# Minibinder substitutions against shikimate kinase

The target was shikimate kinase from Bacteroidota.

Target sequence: MTPKKFALLGYMGSGKSAIGSALAEELQLPFFDLDTLIVEATGTSVQKLFSKKGEIFFRKKEAEILEEFLNTNDQFILATGGGTPCYGNNLLLLEKNEVRTLYLQTPIAVLAQRLKKEKAHRPLISHLDDHELVEFIGKHIFERSAYYTQAKHHISCGEKSLEQIVNEIREALV

Starting binder sequence: HPSPEEKRRRYERGIELLVEMYEMVHQGASPEKLKEIAEKILSEYENNILSLSPEKLKFVKDYLKELEEEIAQ

The two are predicted to dock like this:
């Protein structure tokens, strides 16, 4: 039977939205982005929710919205936040709902280049110079690796085109 | 007395090897291979080839101990 529920895991800048949208089109499944769902539910940007209410509040809200989403949707490609799999019981919740997890494993150097262009919008990294940014990303991924590696499928990203990544995912599903 | 340029070079070398180690973990390198690079980082630190903040030095030392325990099992 062809799986109908997918979640993309990966660090910020790994391409979850772009890859997720392309995969959704290829598999004819609806695409959702958890950050977008949070914005829709709270009326507040993820950045503002983080800065005004703090991480613990944000993570609790994220988990609540994830659970509601899973209870009300039976077909999807879901792009999760970079920290989503690392909080609470979110990985267990995905497993219990038979969601196929895909870890988008993107080289640290690639992530650093992508995030360098966007760091002004990200308070955690906005003050870091280029070397500090690369090291921060590497250590942060190191700390999160125990969660990311629990994904059912691991997809090496980086030098591959969007089309190559989508095809690799389709082949892994056979 | 290292010049400002040499201090920067040592700092950048430290970051380069740390990132190499992180990438090796990311790629699933064996504990033995990871021990080798952690030891290289500490050796180069002791020989003034690279520099590390106290926080980063502690991290590498702690990680090496963890790796040694894993290998000993």
């Amino acid at each position: 039977m062809t799986p109908k529920k997918f979640a993309l895991l990966g660090y910020m800048g790994s391409g979850k939205s772009a890859i997720g949208s392309a995969l959704a089109e290829e598999l004819q499944l609806p695409f959702f982005d958890l950050d977008t769902l949070i914005v829709e539910a709270t009326g507040t940007s993820v950045q503002k929710l983080f800065s005004k209410k703090g991480e613990i509040f944000f993570r609790k809200k994220e988990a609540e919205i994830l659970e509601e989403f899973l209870n009300t949707n039976d077909q999807f490609i879901l792009a999760t936040g970079g920290g989503t799999p690392c909080y609470g019981n979110n990985l267990l919740l995905l497993e219990k709902n038979e969601v196929r997890t895909l870890y988008l494993q993107t080289p640290i150097a690639v992530l650093a280049q992508r995030l360098k262009k966007e760091k002004a919008h990200r308070p955690l990294i906005s003050h870091l110079d280029d070397h500090e940014l690369v090291e921060f990303i590497g250590k942060h991924i190191f700390e999160r690796s125990a969660y990311y590696t629990q994904a059912k499928h691991h997809i090496s990203c980086g030098e591959k085109s969007l089309e190559q990544i989508v095809n690799e995912i389709r082949e892994a599903l056979v | 007395h290292p010049s400002p340029e040499e201090k920067r070079r040592r700092y950048e070398r430290g970051i380069e090897l740390l990132v190499e180690m992180y990438e090796m973990v990311h790629q699933g390198a064996s504990p033995e291979k990871l021990k080798e690079i952690a030891e290289k980082i500490l050796s180069e630190y002791e020989n003034n080839i690279l520099s590390l903040s106290p926080e980063k030095l502690k991290f590498v030392k702690d990680y090496l101990k963890e790796l040694e325990e894993e290998i000993a099992q």

All structures and effects on binding described here were computed, not measured.

Mutant 1. E23D shortened a glutamate on the binder's first helix that lay against target I108 and hydrogen-bonded to its backbone. The substitution was predicted to weaken binding, so the starting design remained the baseline. D23 still touched I108 but lost the hydrogen bond, probably because aspartate, one carbon shorter, could not reach.

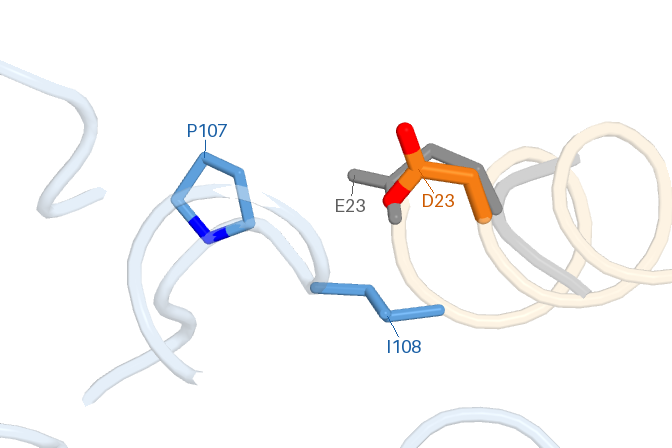
E23D beside target P107 and I108, with the old side chain in gray, the new one in orange and target residues in blue. These views use one predicted model apiece and draw its polar contacts as dashes; the text goes by what most predictions agree on, which may be fewer bonds.

Mutant 2. I15V/L18E/E23D combined that shortening with changes earlier in the same helix, where I15 rested on target H131 and E135, and L18 grazed E135. Predicted binding weakened sharply, and the binder could not be placed reliably on the target. A new negative charge near E135 may have added to the cost of D23, though the effects could not be separated.

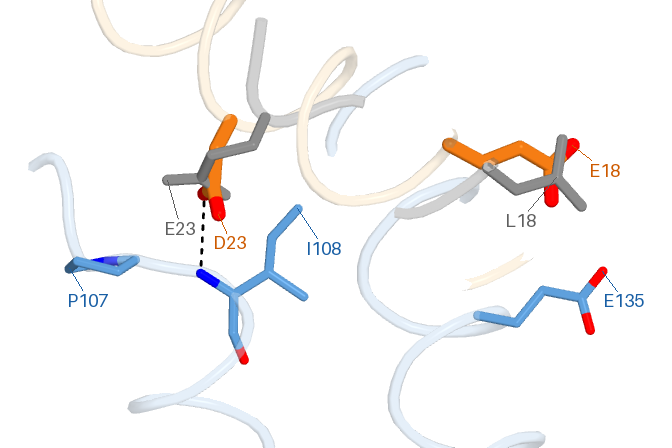
E23D and L18E with target P107, I108 and E135.

Mutant 3. Y22V replaced a first-helix tyrosine that hydrogen-bonded to target E135 and lay across E135, G138, K139 and F142. This was predicted to weaken binding greatly, leaving no dependable model of the complex. Valine was probably too small to cover this stretch of target helix, where glycine's lack of a side chain leaves room for a ring.

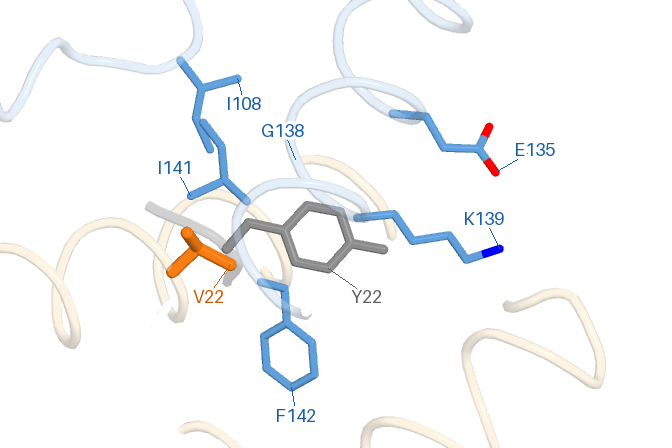
Y22V with target E135, G138, K139 and F142.

Mutant 4. H26N/K56Y/F59V altered both contacting helices. Binder H26 had hydrogen-bonded to target Y103 and, through backbone, to Q105, while touching both and I141. On the third helix, K56 had met target E135, and F59 had met K139 and F142. Binding was predicted to be much weaker, and the binder's position became uncertain. Losing the histidine, the positive charge or the phenyl ring could each have contributed.

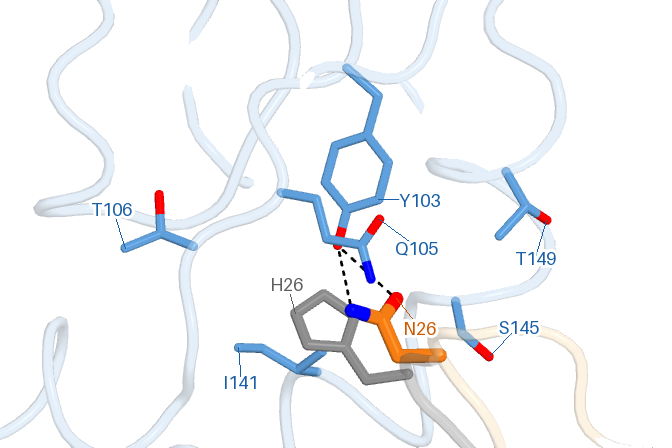
H26N with target Y103, Q105, T106 and I141.

Mutant 5. E23V put a branched hydrocarbon in place of the glutamate that bonded to the backbone of target I108. A large loss of binding was predicted, with no reliable placement of the binder. Valine is short and cannot hydrogen-bond through its side chain, so, together with E23D, it suggested that this site needed both reach and a polar tip.

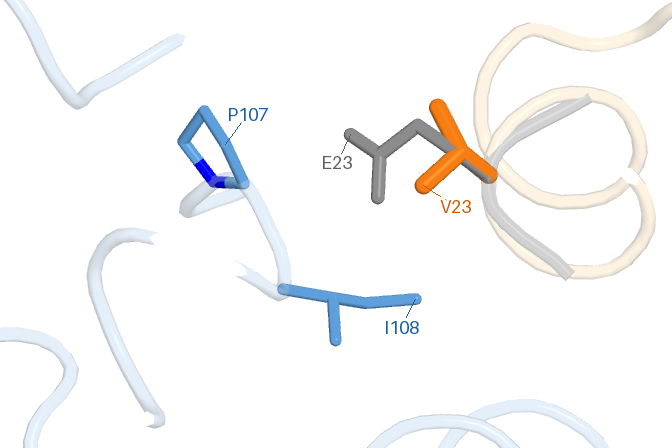
E23V, overlaid on the baseline's pose, with target P107 and I108.

Mutant 6. Y22D exchanged the ring covering target E135, G138, K139 and F142 for a small acid. It was predicted to weaken binding severely, and no trustworthy complex emerged. Like valine, aspartate probably left the patch uncovered, and its charge may also have repelled E135.

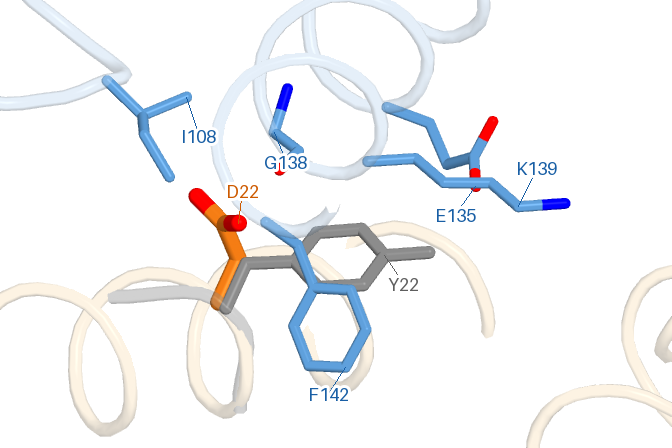
Y22D, overlaid on the baseline's pose, with target E135, G138, K139 and F142.

Mutant 7. V19S replaced a first-helix valine that sat against target V134. The substitution was predicted to strengthen binding greatly, and the mutant became the baseline. S19 hydrogen-bonded to the backbone of target E135. Elsewhere, binder Y11 gained a hydrogen bond to target E132, E23 to the A109 backbone, and H26 to the T106 backbone. Binder E12 left target H131, and the bonds from Y22 to E135 and from H26 to Y103 disappeared. These scattered changes suggested that the small, polar serine let the helix settle into a better fit.

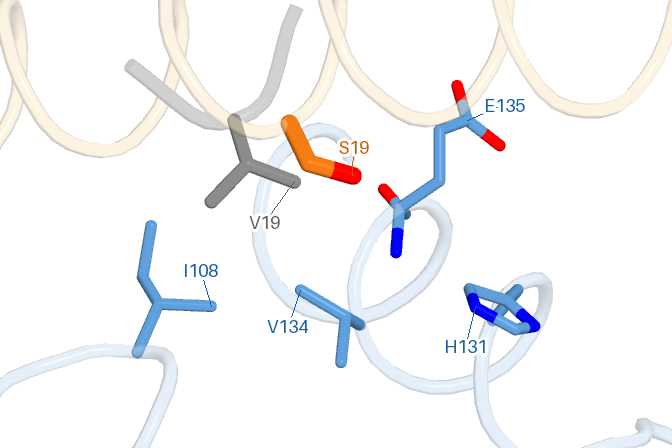
V19S with target I108, H131, V134 and E135.

Mutant 8. K56L removed a third-helix lysine that, in the new baseline, formed a salt bridge with target E135. Predicted binding fell steeply, and the binder had no well-defined position. Uncharged leucine could not pair with the glutamate, which was the likely cause.

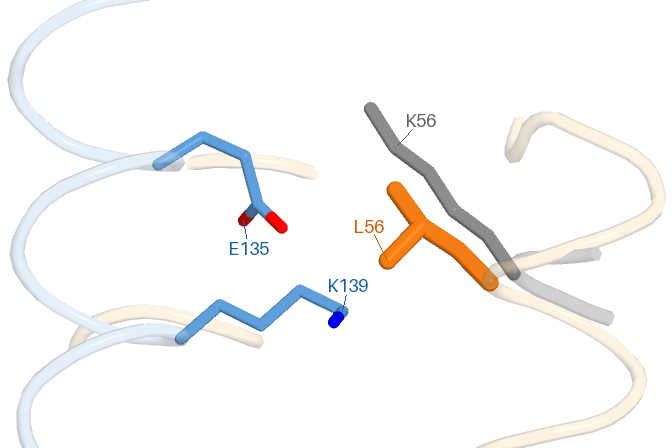
K56L with target E135 and K139.

Mutant 9. I15V/E23R/K56Y trimmed the isoleucine on target H131 and E135 and replaced the lysine paired with E135. It also reversed the charge of binder E23, which touched target P107 and I108 and bonded to the I108 and A109 backbone. The combination was predicted to weaken binding greatly and gave no dependable complex. The missing salt bridge could have sufficed, but arginine is also a poor substitute for glutamate in accepting hydrogen bonds from backbone NH groups.

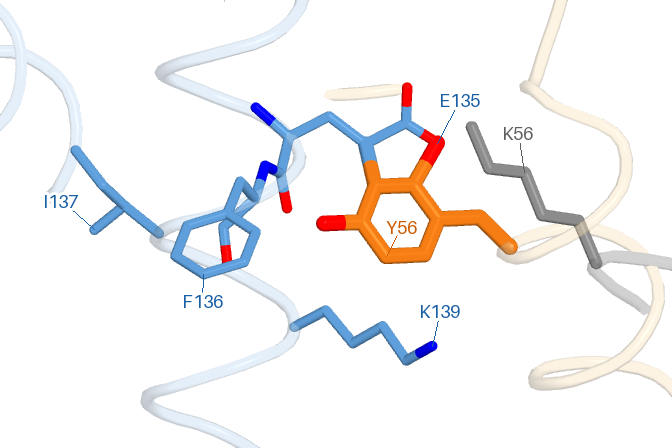
K56Y with target E135 and K139.

Mutant 10. Y11S/H26Q/S51V replaced the tyrosine bonded to target E132, a loop serine with no lasting target contact, and binder H26. That histidine lay against target Q105, P107, I108 and I141, with backbone hydrogen bonds involving Q105 and T106. Much weaker binding was predicted. Neither S11 nor V51 held the target, while Q26 touched Q105 and bonded to Y103. Binder S19 and E23 lost their bonds to the E135 and A109 backbone, while E12 returned to H131 and Y22 bonded to E135 again. The fit gained with V19S thus seemed partly undone, perhaps for want of the histidine ring, although H26Q was not tested alone.

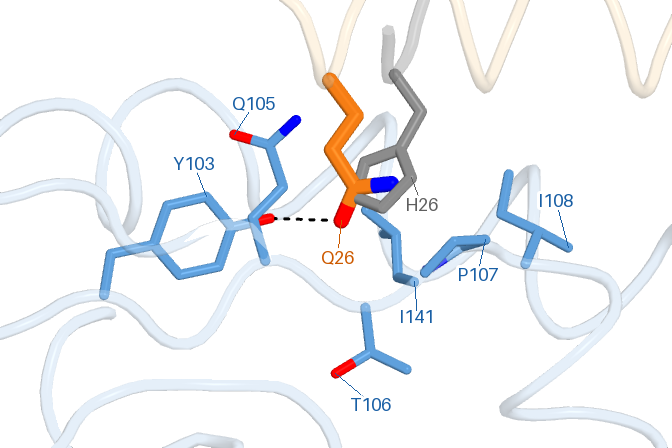
H26Q with target Y103, Q105, T106, P107, I108 and I141.

Mutant 11. V25F/A38V/E70K enlarged a first-helix valine that touched target F142, and changed second- and third-helix residues that had no lasting target contact. The set was predicted to strengthen binding, and all three substitutions entered the baseline. F25 lay against target F142 and also reached S145, while V38 and K70 stayed off the target. Binder E23 lost its bond to the A109 backbone. Broader aromatic packing was a plausible source of the gain, but V25F was not isolated.

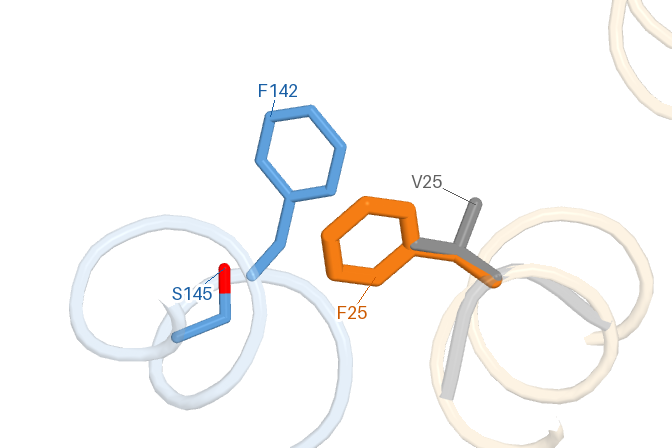
V25F with target F142 and S145.

Mutant 12. K56L was tried on the updated baseline, where the lysine still formed its salt bridge with target E135. It was again predicted to weaken binding greatly. This time L56 could be seen resting on target K139, but that contact apparently did not make up for the lost charge pair.

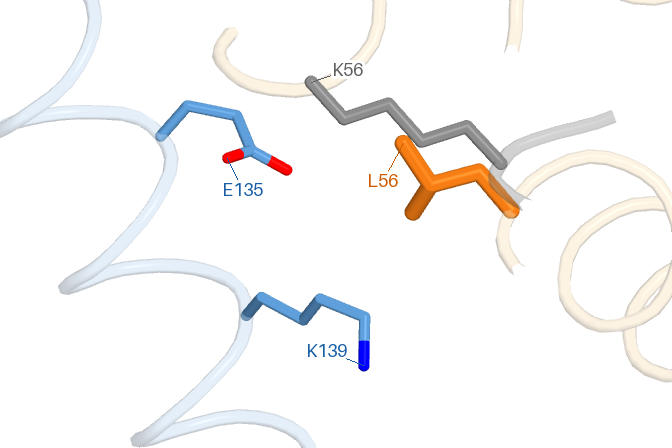
K56L with target E135 and K139.

Mutant 13. E23D/S51V/K56L changed the glutamate bonded to the target I108 backbone, the non-contacting loop serine, and the lysine paired with target E135. The prediction was a large drop in binding, with no reliable pose. This agreed with the separate losses for E23D and K56L and revealed little about S51V.

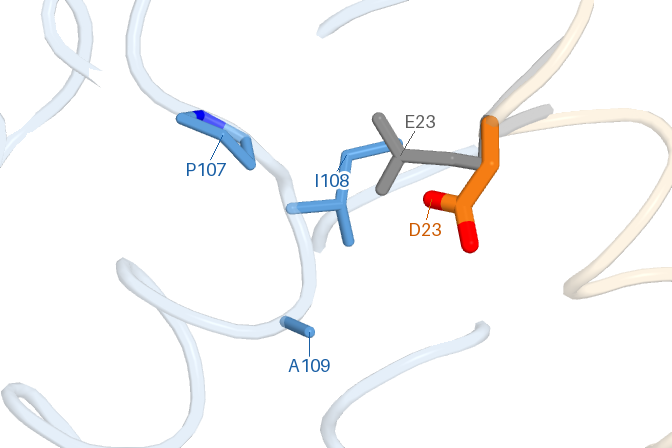
E23D, overlaid on the baseline's pose, with target P107, I108 and A109.

Mutant 14. Y22F removed the hydroxyl from the ring lying on target E135, G138, K139 and F142. Predicted binding was essentially unchanged, and the baseline kept its tyrosine. F22 stayed on G138, K139 and F142 but left E135, while binder F59 picked up target K139. Set beside Y22V and Y22D, this suggested that the ring mattered and the hydroxyl, no longer hydrogen-bonded in this baseline, was dispensable.

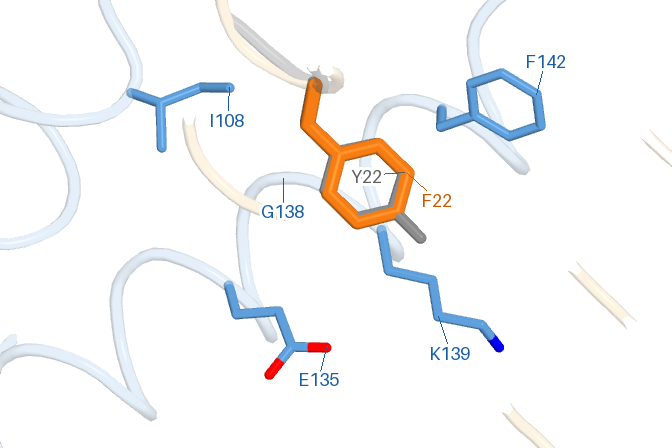
Y22F with target E135, G138, K139 and F142.

Mutant 15. G14S/Y22F/K56L changed a first-helix glycine with no lasting target contact, the tyrosine over target G138 and F142, and the lysine paired with target E135. Together they were predicted to weaken binding markedly. S14 stayed off the target and F22 kept the tyrosine's contacts, but L56 only brushed target K139, and binder L18 lost touch with E135. Given the single mutants, the broken salt bridge was the likeliest explanation.

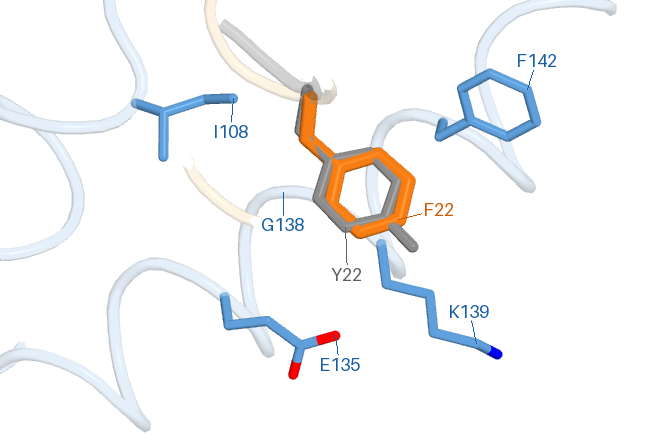
Y22F with target E135, G138, K139 and F142.

Mutant 16. Y11S/Y22F/I49K replaced the tyrosine that touched and hydrogen-bonded to target E132, the tyrosine over target G138 and F142, and a non-contacting loop isoleucine. Little change in binding was predicted, and the baseline stood. S11 and K49 made no lasting target contact, and F22 lay on G138, K139 and F142. The E132 bond therefore looked expendable, which pointed away from Y11S as the main cause of the loss in mutant 10.

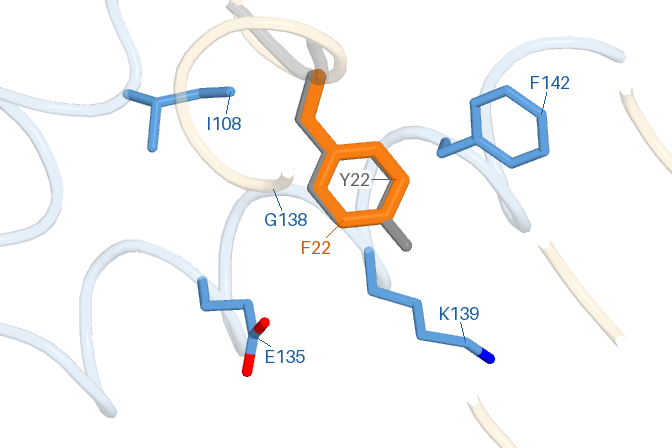
Y22F with target E135, G138, K139 and F142.

Mutant 17. Y22F/E23D/H26K changed the ring over target G138 and F142, the glutamate bonded to the target I108 backbone, and the histidine nestled among target Q105 to I108 and I141. Binding was predicted to weaken greatly, and the binder could not be positioned reliably. Since Y22F alone was neutral, the shortened acid, the flexible lysine in place of a ring, or both were probably responsible.

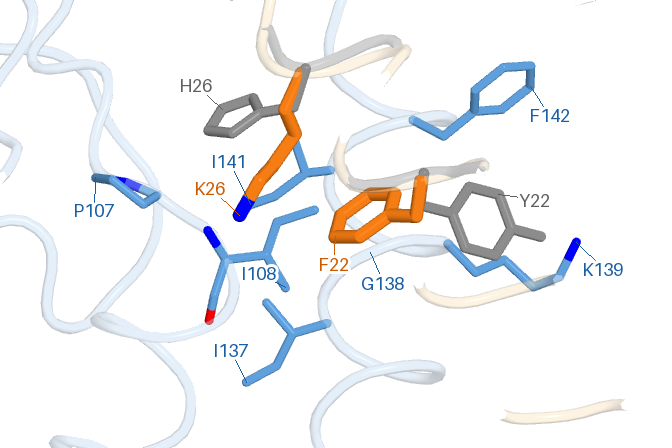
Y22F and H26K, overlaid on the baseline's pose, with target P107, I108, G138, K139, I141 and F142.

The best design overall was mutant 11, carrying V19S/V25F/A38V/E70K. Its interface was modelled with confidence, and it was predicted to bind much more strongly than the starting design.

Final binder sequence: HPSPEEKRRRYERGIELLSEMYEMFHQGASPEKLKEIVEKILSEYENNILSLSPEKLKFVKDYLKELEEKIAQ

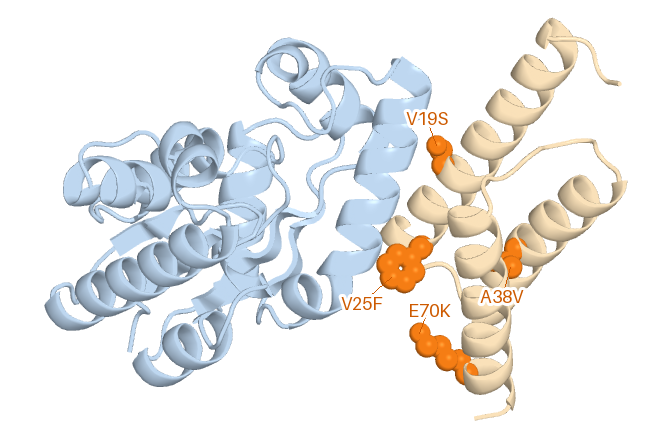
The final complex, with the target in pale blue, the binder in pale orange and side chains that differ from the start as orange spheres.

For this target, the predictions favored a binder that combined aromatic packing with precisely placed polar groups. Around target G138 and F142, they favored tyrosine or phenylalanine at binder position 22, probably helped by phenylalanine at 25, with F59 and Y63 also resting on F142. At target E135, they favored a small serine at 19 to bond with the backbone and lysine at 56 to pair with the charge, with I15 and L18 packed alongside. At the target's Q105 to I108 segment, they favored a full-length glutamate at 23 and apparently histidine at 26, although H26 was only ever replaced in combinations. Binder Y11 appeared optional. The changes to avoid, by these predictions, were valine or aspartate at 22 or 23 and loss of the positive charge at 56.